# Editing an antibody Fv against HI_0719

Target, the RutC family protein HI_0719 from Haemophilus influenzae: MMTQIIHTEKAPAAIGPYVQAVDLGNLVLTSGQIPVNPATGEVPADIVAQARQSLENVKAIIEKAGLTAADIVKTTVFVKDLNDFAAVNAEYERFFKENNHPNFPARSCVEVARLPKDVGLEIEAIAVRK

Starting Fv: VH: QVQLQESGPGLVKPSETLSLTCTVSGFLDLLDIIHWVRQAPGKGLEWLGVIDVDEDTEYNTPFTSRLTISVDTSKNQFSLKLSSVTAADTAVYYCAREKGWAFDHWGQGTLVTVSS VL: EIVLTQSPDFQSVTPKEKVTITCRASQSSDGAVHWYQQKPDQSPKLLIKHAKTLASGIPSRFSGSGSGTDFTLTINSLEAEDAATYYCQQRYGNLWTFGQGTKLEIK

Backbone model:
């Protein structure tokens, strides 16, 4: 099988016509992760806490595929308000340093009109299996 | 604080459509996830499906052709329609709110009897 | 698809005794089960979430454990009010599944 579906309860449920991630063997592509805490079902009010939660959700999905956050090579960060970029960026840097990323992933960051559940940001990732 | 209440007709004729409403009193949170669960008399719990306030749904496999779950956020209401009912669909129907994968609030349930 | 099989289906127990109910998943998952109590003519009530975390307001005599395919609910020092049917529940993929239930009666 060339494509496998990744599912973990350590990230929010994928309700609807999508999955948390697909594993292509050499690549793992995650869905966009909104900052819902999978254990409590809550979204933090603070944008920095939201960035952490989205990254932790991505990490949980990547780990279910047998990889680590250090294997992430690309992220896309969708923000509702790009004026938050400096704060989001600081937490993003801390997250990847804490996870021993050898470099930072390639990244796009864009402002969007609205995100699901009116959250402040959403993050998707691509990881490589070596 | 949050309460769920099921409502609808208690008697439905075979081959017709069962329609139920779950009304959320208090705040309808954008994060609310509502499940429908039924329990035939003397039987266990059977999960039917789920919806969030963005209208994304999943249905249990045996019901995918007959079940529609919807939401009207302006009325704080979630709806269930089950078409082509038979006596096997006689059950108490519950709506339940999910937080963090667990169903932490349940309505009191409404009995629907399918009989001619 | 996943099937949750509870054991026993039924148990008659003496107050103050320890009761253990098991829930076995037909496939391994990184998820945990959640446990519900349903008294006669009542809605289910959440007891344990994520295998071992007590829900708000649940007495400490209830506890849960397990991972993978094997989960247990324990009632330490059973009370008369604990006479009920107990269900485990798990999400696997995009499906939520209940066990068939375990009925406890007090002698």
């Amino acid at each position: 099988m060339m494509t496998q579906i990744i599912h973990t309860e350590k990230a929010p449920a994928a309700i609807g016509p999508y999955v948390q991630a697909v594993d292509l063997g050499n690549l793992v592509l995650t869905s966009g992760q909104i900052p819902v805490n999978p254990a409590t079902g809550e979204v933090p009010a603070d944008i920095v806490a939201q960035a952490r939660q989205s990254l932790e959700n991505v990490k949980a999905i990547i780990e279910k595929a047998g990889l680590t956050a250090a294997d992430i090579v690309k992220t896309t960060v969708f923000v509702k308000d790009l004026n938050d970029f400096a704060a989001v960026n600081a937490e993003y840097e801390r997250f990847f340093k804490e996870n021993n990323h050898p470099n930072f992933p390639a990244r796009s960051c864009v402002e969007v009109a609205r995100l699901p559940k009116d959250v402040g940001l959403e993050i998707e990732a691509i990881a490589v299996r070596k | 604080q949050v309460q769920l209440q099921e409502s609808g007709p208690g008697l439905v004729k075979p081959s017709e459509t069962l329609s139920l409403t779950c009304t959320v009193s208090g705040f309808l949170d954008l994060l609310d996830i509502i499940h429908w669960v039924r329990q035939a008399p003397g039987k266990g719990l059977e999960w039917l499906g789920v919806i969030d306030v963005d209208e994304d749904t999943e249905y249990n496999t045996p019901f995918t052709s007959r079940l529609t779950i919807s939401v009207d956020t302006s009325k704080n209401q979630f709806s269930l329609k089950l078409s082509s009912v038979t006596a096997a669909d006689t059950a108490v129907y519950y709506c339940a709110r999910e937080k963090g994968w667990a169903f932490d609030h349940w309505g009191q349930g409404t009995l629907v009897t399918v009989s001619s | 698809e996943i099937v949750l099989t509870q054991s026993p289906d039924f148990q008659s127990v003496t107050p103050k005794e320890k009761v253990t109910i098991t829930c076995r998943a037909s496939q391994s998952s990184d998820g945990a089960v959640h446990w519900y109590q349903q008294k006669p003519d009542q809605s289910p009530k959440l007891l344990i979430k994520h295998a071992k975390t007590l829900a708000s307001g649940i007495p400490s005599r209830f506890s849960g454990s397990g991972s993978g395919t094997d989960f247990t609910l324990t009632i330490n020092s059973l009370e008369a009010e604990d006479a009920a049917t107990y269900y485990c529940q798990q999400r696997y993929g995009n499906l939520w599944t209940f066990g068939q239930g375990t009925k406890l009666e007090i002698k």

The site consisted mostly of target loops (His7 to Val19, Pro38 to Val43 and Pro116 to Asp118), plus Lys64 on a helix. Binder residues are marked VH or VL, and unmarked residues are the target's. Numbering is sequential along each chain, without an antibody scheme. The structures and binding effects, however plausible, were computed and never measured. Each variant was made from, and compared with, the best design so far, called the incumbent.

1. After VH W101R + VL G31A + VL L95I, predicted affinity was about the same. In CDR-H3, VH Trp101 had rested against Glu9, Pro12 and Ala13. Arginine gave up the Pro12 and Ala13 packing but added a salt bridge to Glu9 and a hydrogen bond to the Ala11 backbone, perhaps an even trade. VL Ala31 met Glu9, while VL Ile95 made no lasting contact. The starting design remained the incumbent.

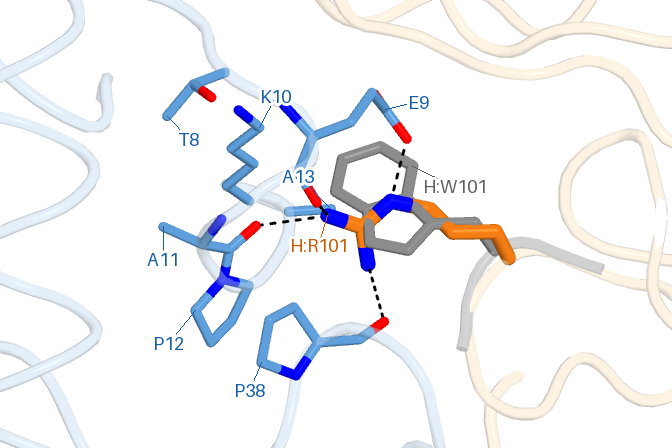
VH W101R beside Glu9, Ala11 and Pro38, with the old side chain gray, the new one orange and target residues blue. In every panel, a dashed line is a polar contact in that particular model; the text counts only contacts that most of the models share.

2. Predicted affinity following VH T57S + VH G100Q + VH W101R turned out far lower, with no reliable pose. VH Gly100 had skimmed the Pro38 to Gly41 loop, where glutamine may not fit. Since the arginine had been tolerated in variant 1, suspicion fell on the other edits or the combination.

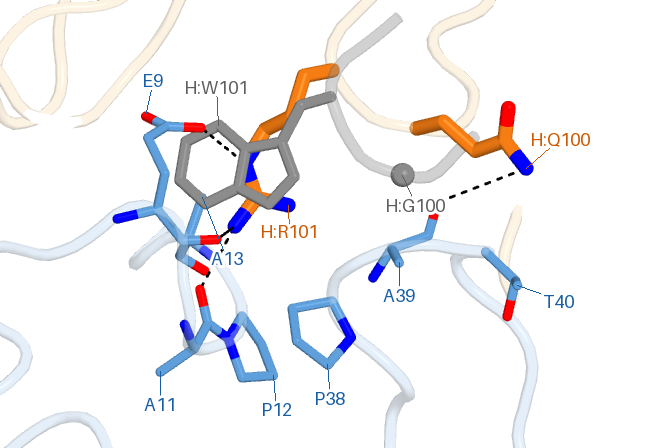
VH W101R and VH G100Q near Glu9, Pro12 and Pro38 to Thr40.

3. What VH D52Q + VH T57W + VL W96Y did to modelled binding was weaken it greatly. VH Asp52 had formed a salt bridge with Lys117, which neutral glutamine cannot do, and the other positions had grazed Ile15. The complex was too uncertain to separate lost charge from altered shape.

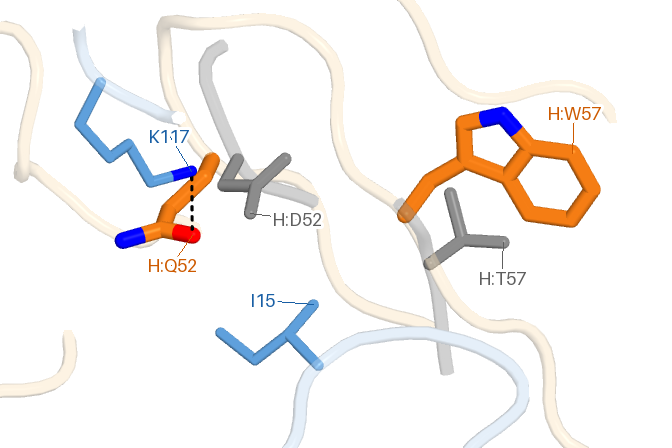
VH D52Q and VH T57W with Ile15 and Lys117.

4. VH G100Q + VL H50V + VL Q90K: a worse predicted binder, with no dependable placement. Valine could not reproduce the hydrogen bond from VL His50 to the Ala39 backbone, and VH Gln100 may again have crowded that loop. VL Gln90 had only brushed Glu9.

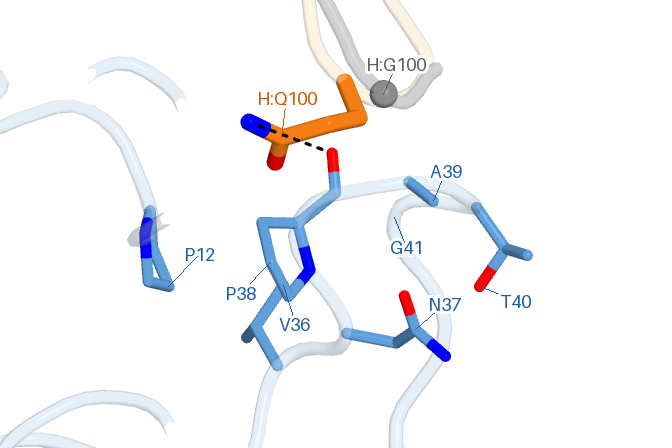
VH G100Q beside Pro12 and the Val36 to Gly41 stretch.

5. After VH D29S + VL G31A + VL R91L, computed affinity was essentially unchanged. Serine removed a like-charge pairing with Glu42, VL Ala31 touched Glu9, and VL Leu91 kept the arginine's contact with His7 but not Ala13. VH Glu58 lost its hold on Ile15 and Gly16, possibly cancelling any benefit.

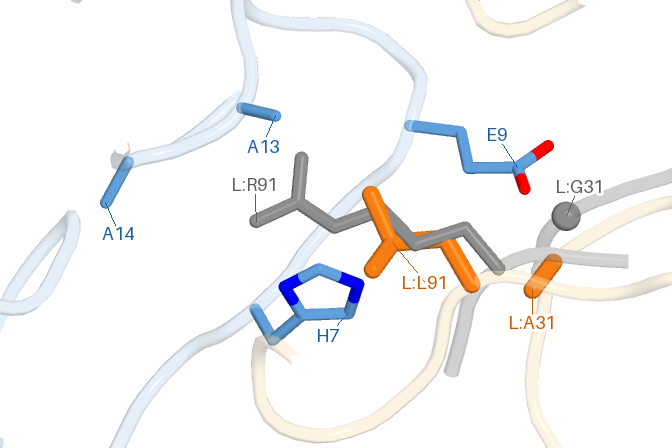
VL R91L and VL G31A near His7, Glu9 and Ala13.

6. Expected affinity following VH E58W + VH K99T + VL R91Y turned out far lower. The edits replaced side chains that had hydrogen-bonded to Gly16, paired with Glu42, and lain against His7 and Ala13, respectively. Without a trustworthy pose, the cause stayed open.

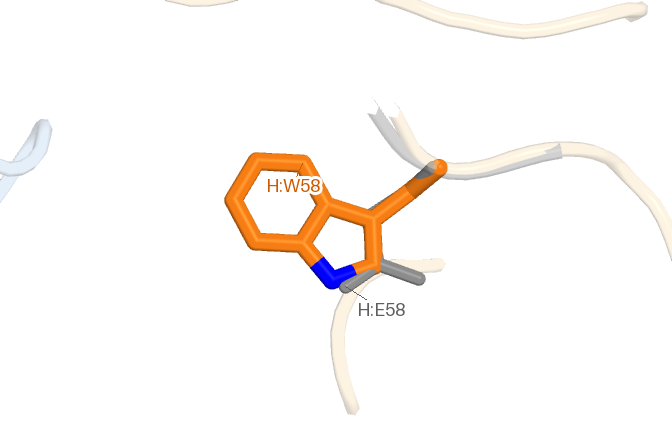
VH E58W, with the old binder laid onto the new pose and no target residue close enough to draw.

7. What VH L30D + VH D56I + VH W101L did to predicted binding was weaken it sharply, leaving no credible pose. VH Leu30 had touched Asp118, which could repel an aspartate. VH Asp56 had lain against Ile15, and VH Leu101 lacked a side-chain donor for the target backbone that tryptophan had engaged.

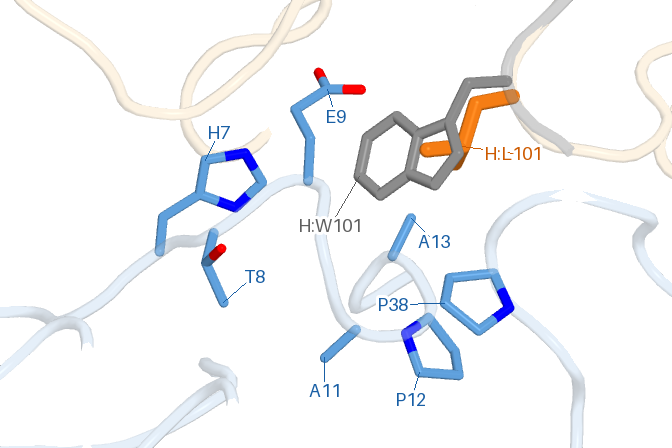
VH W101L among Glu9, Pro12, Ala13 and Pro38.

8. VL A32P + VL R91L + VL N94Q: no real change in modelled binding. In CDR-L3, the longer VL Gln94 hydrogen-bonded to the backbone of Ala14, Gly16 and Tyr18, while VL Leu91 retained Ala13. Proline, which has no backbone NH, replaced the VL Ala32 hydrogen bond to Glu9 with packing. Gains and losses may have balanced.

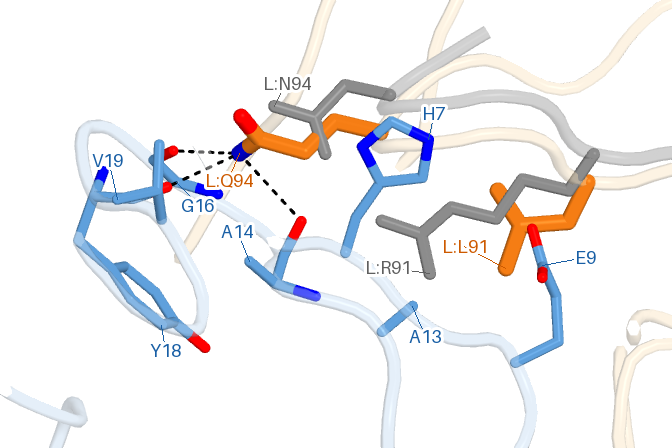
VL N94Q and VL R91L with Ala13, Ala14, Gly16 and Tyr18.

9. After VH D54E + VL K52S + VL R91L, predicted affinity was slightly higher, and this variant became the incumbent. In CDR-H2, the longer VH Glu54 exchanged a Lys117 salt bridge for a bond to that residue's backbone and packing against Pro116 and Lys117. VL Leu91 kept His7 and shifted from Ala13 to Glu9, while VL Ser52 stayed off the interface. No single edit could be credited.

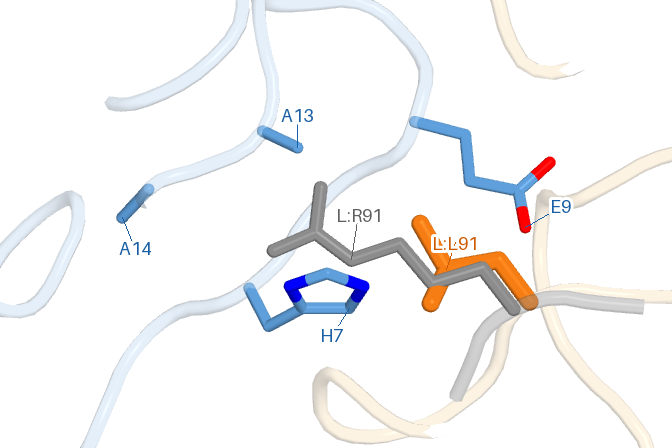
VL R91L beside His7, Glu9 and Ala13.

10. Computed affinity following VH L30D turned out far lower. The CDR-H1 leucine had sat against Asp118, whereas aspartate scarcely reached it or Lys117. Lost packing and repulsion between acids were the likely reasons, and this edit alone could have accounted for variant 7.

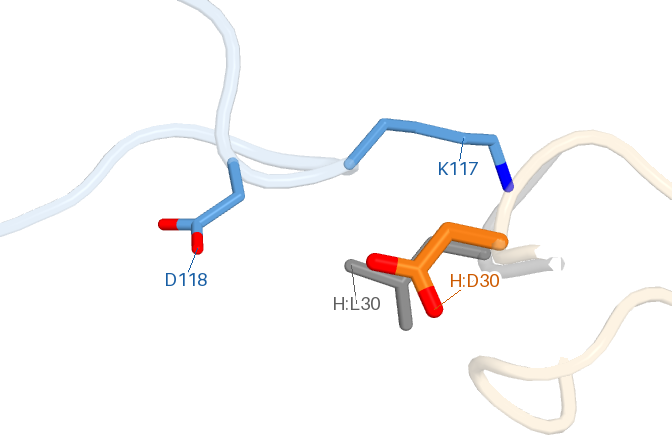
VH L30D next to Lys117 and Asp118.

11. What VL D30Y did to modelled binding was weaken it severely, and the pose became unreliable. The CDR-L1 aspartate had hydrogen-bonded to Thr8 and formed a salt bridge with Lys64. A bulky neutral ring presumably could not stand in for that small acid.

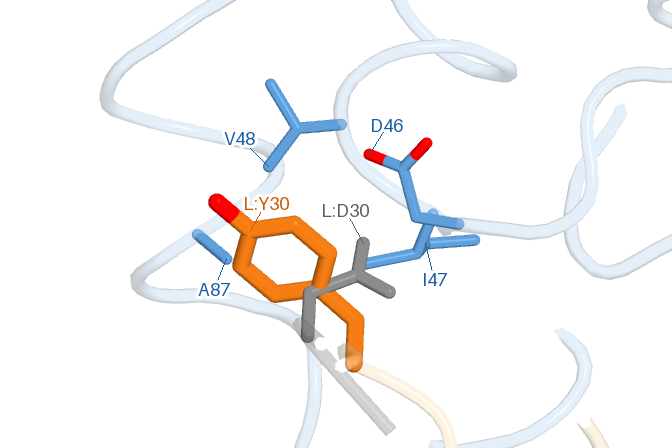
VL D30Y, with the old binder laid onto the new pose, near Asp46, Ile47, Val48 and Ala87.

12. VH W101K: a far better predicted binder, and the new incumbent. Lysine packed less widely than tryptophan but retained Pro12 and Ala13, and bonded to the backbone of Glu9 and Ala11 instead of Glu9 and Pro38. VL Asp30 also gained contacts with Glu9 and Lys64. A flexible chain ending in a compact amine may suit these loop carbonyls. Charge alone seemed insufficient, since arginine had brought no gain alongside other edits.

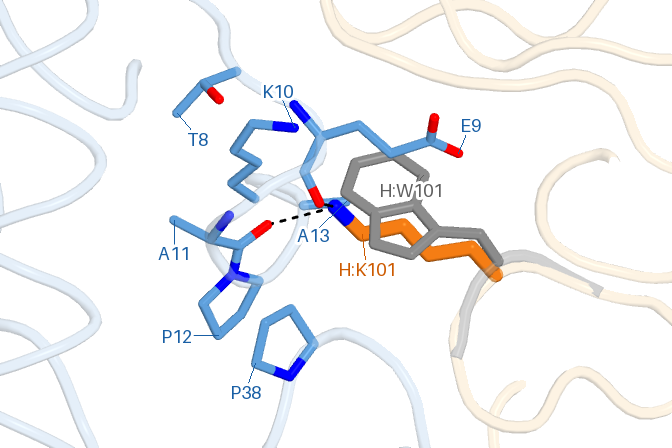
VH W101K against Glu9, Ala11, Pro12 and Ala13.

13. After VH L31S + VH K101Y + VL L91F, expected affinity was lower. Serine surrendered the leucine's packing against Val43 and Lys117. Tyrosine bonded to the Ala11 and Ala13 backbone but no longer to Glu9. Either loss may have outweighed the new contacts of VL Phe91 with His7 and Ala13.

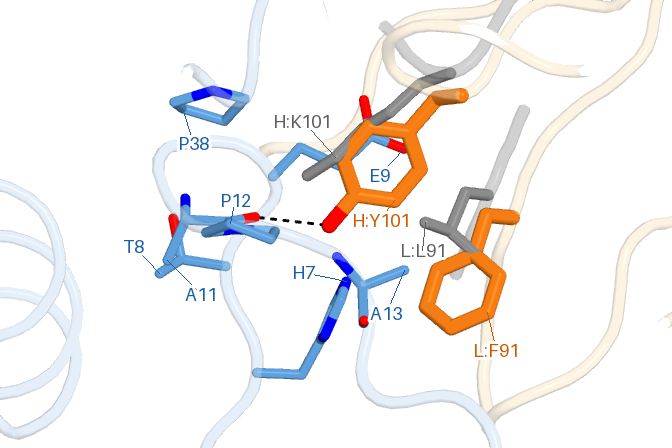
VH K101Y and VL L91F with His7, Glu9, Ala11 and Ala13.

14. Predicted affinity following VH G100A + VL G31A + VL N94Q turned out slightly lower. VL Gln94 again bonded to Ala14, Gly16 and Tyr18, and VL Ala31 only grazed Glu9. The new methyl of VH Ala100 met Ala39 and Thr40, while VL His50 lost its bond to Ala39, suggesting crowding.

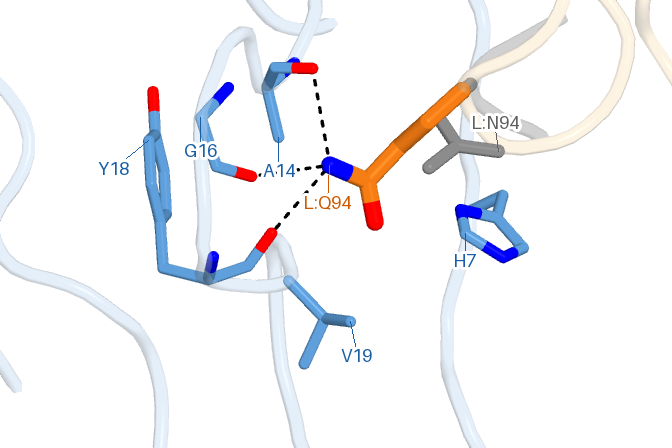
VL N94Q near Ala14, Gly16 and Tyr18.

15. What VH D56N + VL G31A + VL N94Q did to computed binding was strengthen it slightly, and these edits were carried forward. VH Asn56 kept the Ile15 contact, VL Ala31 settled against Glu9, and VL Gln94 made the same backbone bonds while lying against His7 and Ala14. Variant 14 shared both VL edits, so the difference lay in keeping VH Gly100, adding VH Asn56, or both.

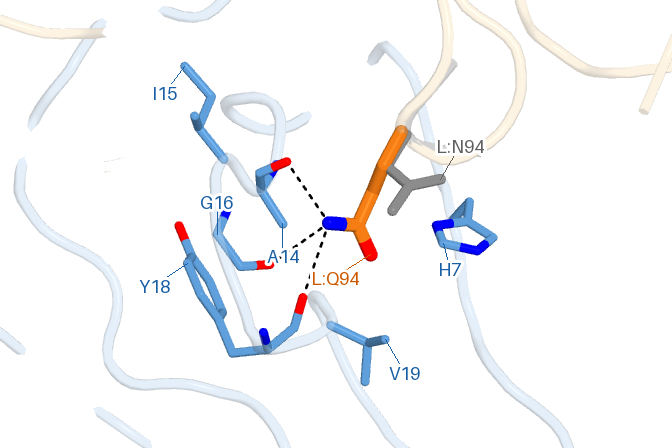
VL N94Q with His7, Ala14, Gly16 and Tyr18.

16. VH K101Y + VL H50K + VL Q94I: a worse predicted binder. Tyrosine again traded a backbone bond at Glu9 for one at Ala13, VL Lys50 let go of Ala39, and nonpolar VL Ile94 kept none of the glutamine's contacts. Lost hydrogen bonds probably contributed, though no edit was isolated.

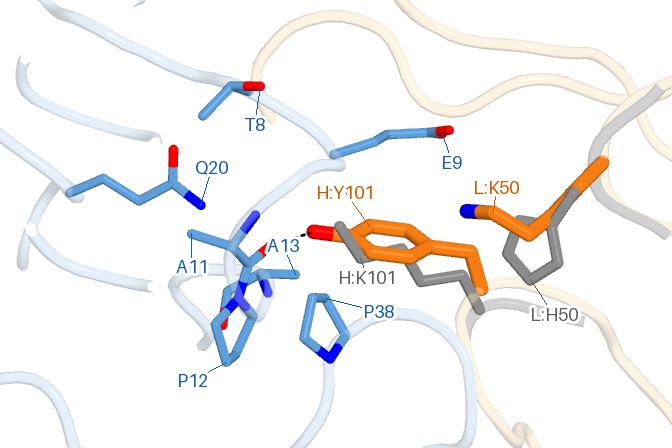
VH K101Y and VL H50K near Glu9, Ala11, Ala13 and Pro38.

Variant 15 was the overall best, with a confidently modelled interface and far better predicted binding than the start. It carried VH D54E + VH D56N + VH W101K + VL G31A + VL K52S + VL R91L + VL N94Q.

Final Fv: VH: QVQLQESGPGLVKPSETLSLTCTVSGFLDLLDIIHWVRQAPGKGLEWLGVIDVEENTEYNTPFTSRLTISVDTSKNQFSLKLSSVTAADTAVYYCAREKGKAFDHWGQGTLVTVSS VL: EIVLTQSPDFQSVTPKEKVTITCRASQSSDAAVHWYQQKPDQSPKLLIKHASTLASGIPSRFSGSGSGTDFTLTINSLEAEDAATYYCQQLYGQLWTFGQGTKLEIK

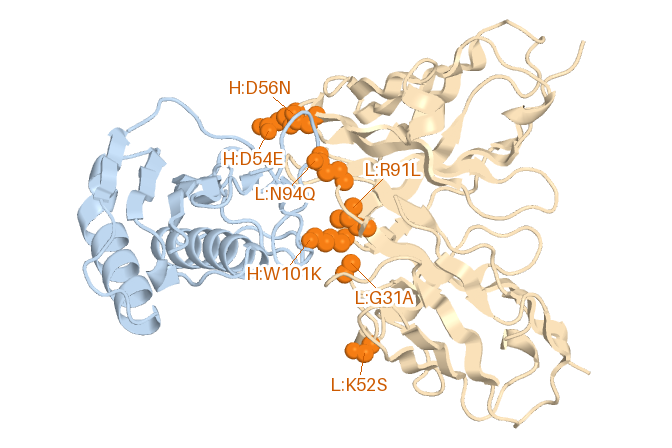
The final complex, with the target pale blue, the binder pale orange and side chains that differ from the start as orange spheres.

For this target, the predictions favored polar side chains that reach exposed loop backbone. The clearest case was VH Lys101 at Glu9 and Ala11. Single edits also supported a small acid at VL 30, by Thr8 and Lys64, and leucine at VH 30, against Asp118.

On the weaker evidence of combined edits, they favored VL Gln94 and VL His50 as further backbone partners, acids at VH 52 and VH 54 around Lys117, VH Lys99 opposite Glu42, and VH Leu31 against Val43. VH Ile33 and VH Val50, never edited, gave Ile15 a hydrophobic surface. The predictions argued against an acid at VH 30 and tyrosine at VL 30 and, less firmly, against aromatic rings at VH 101 or anything larger than glycine at VH 100.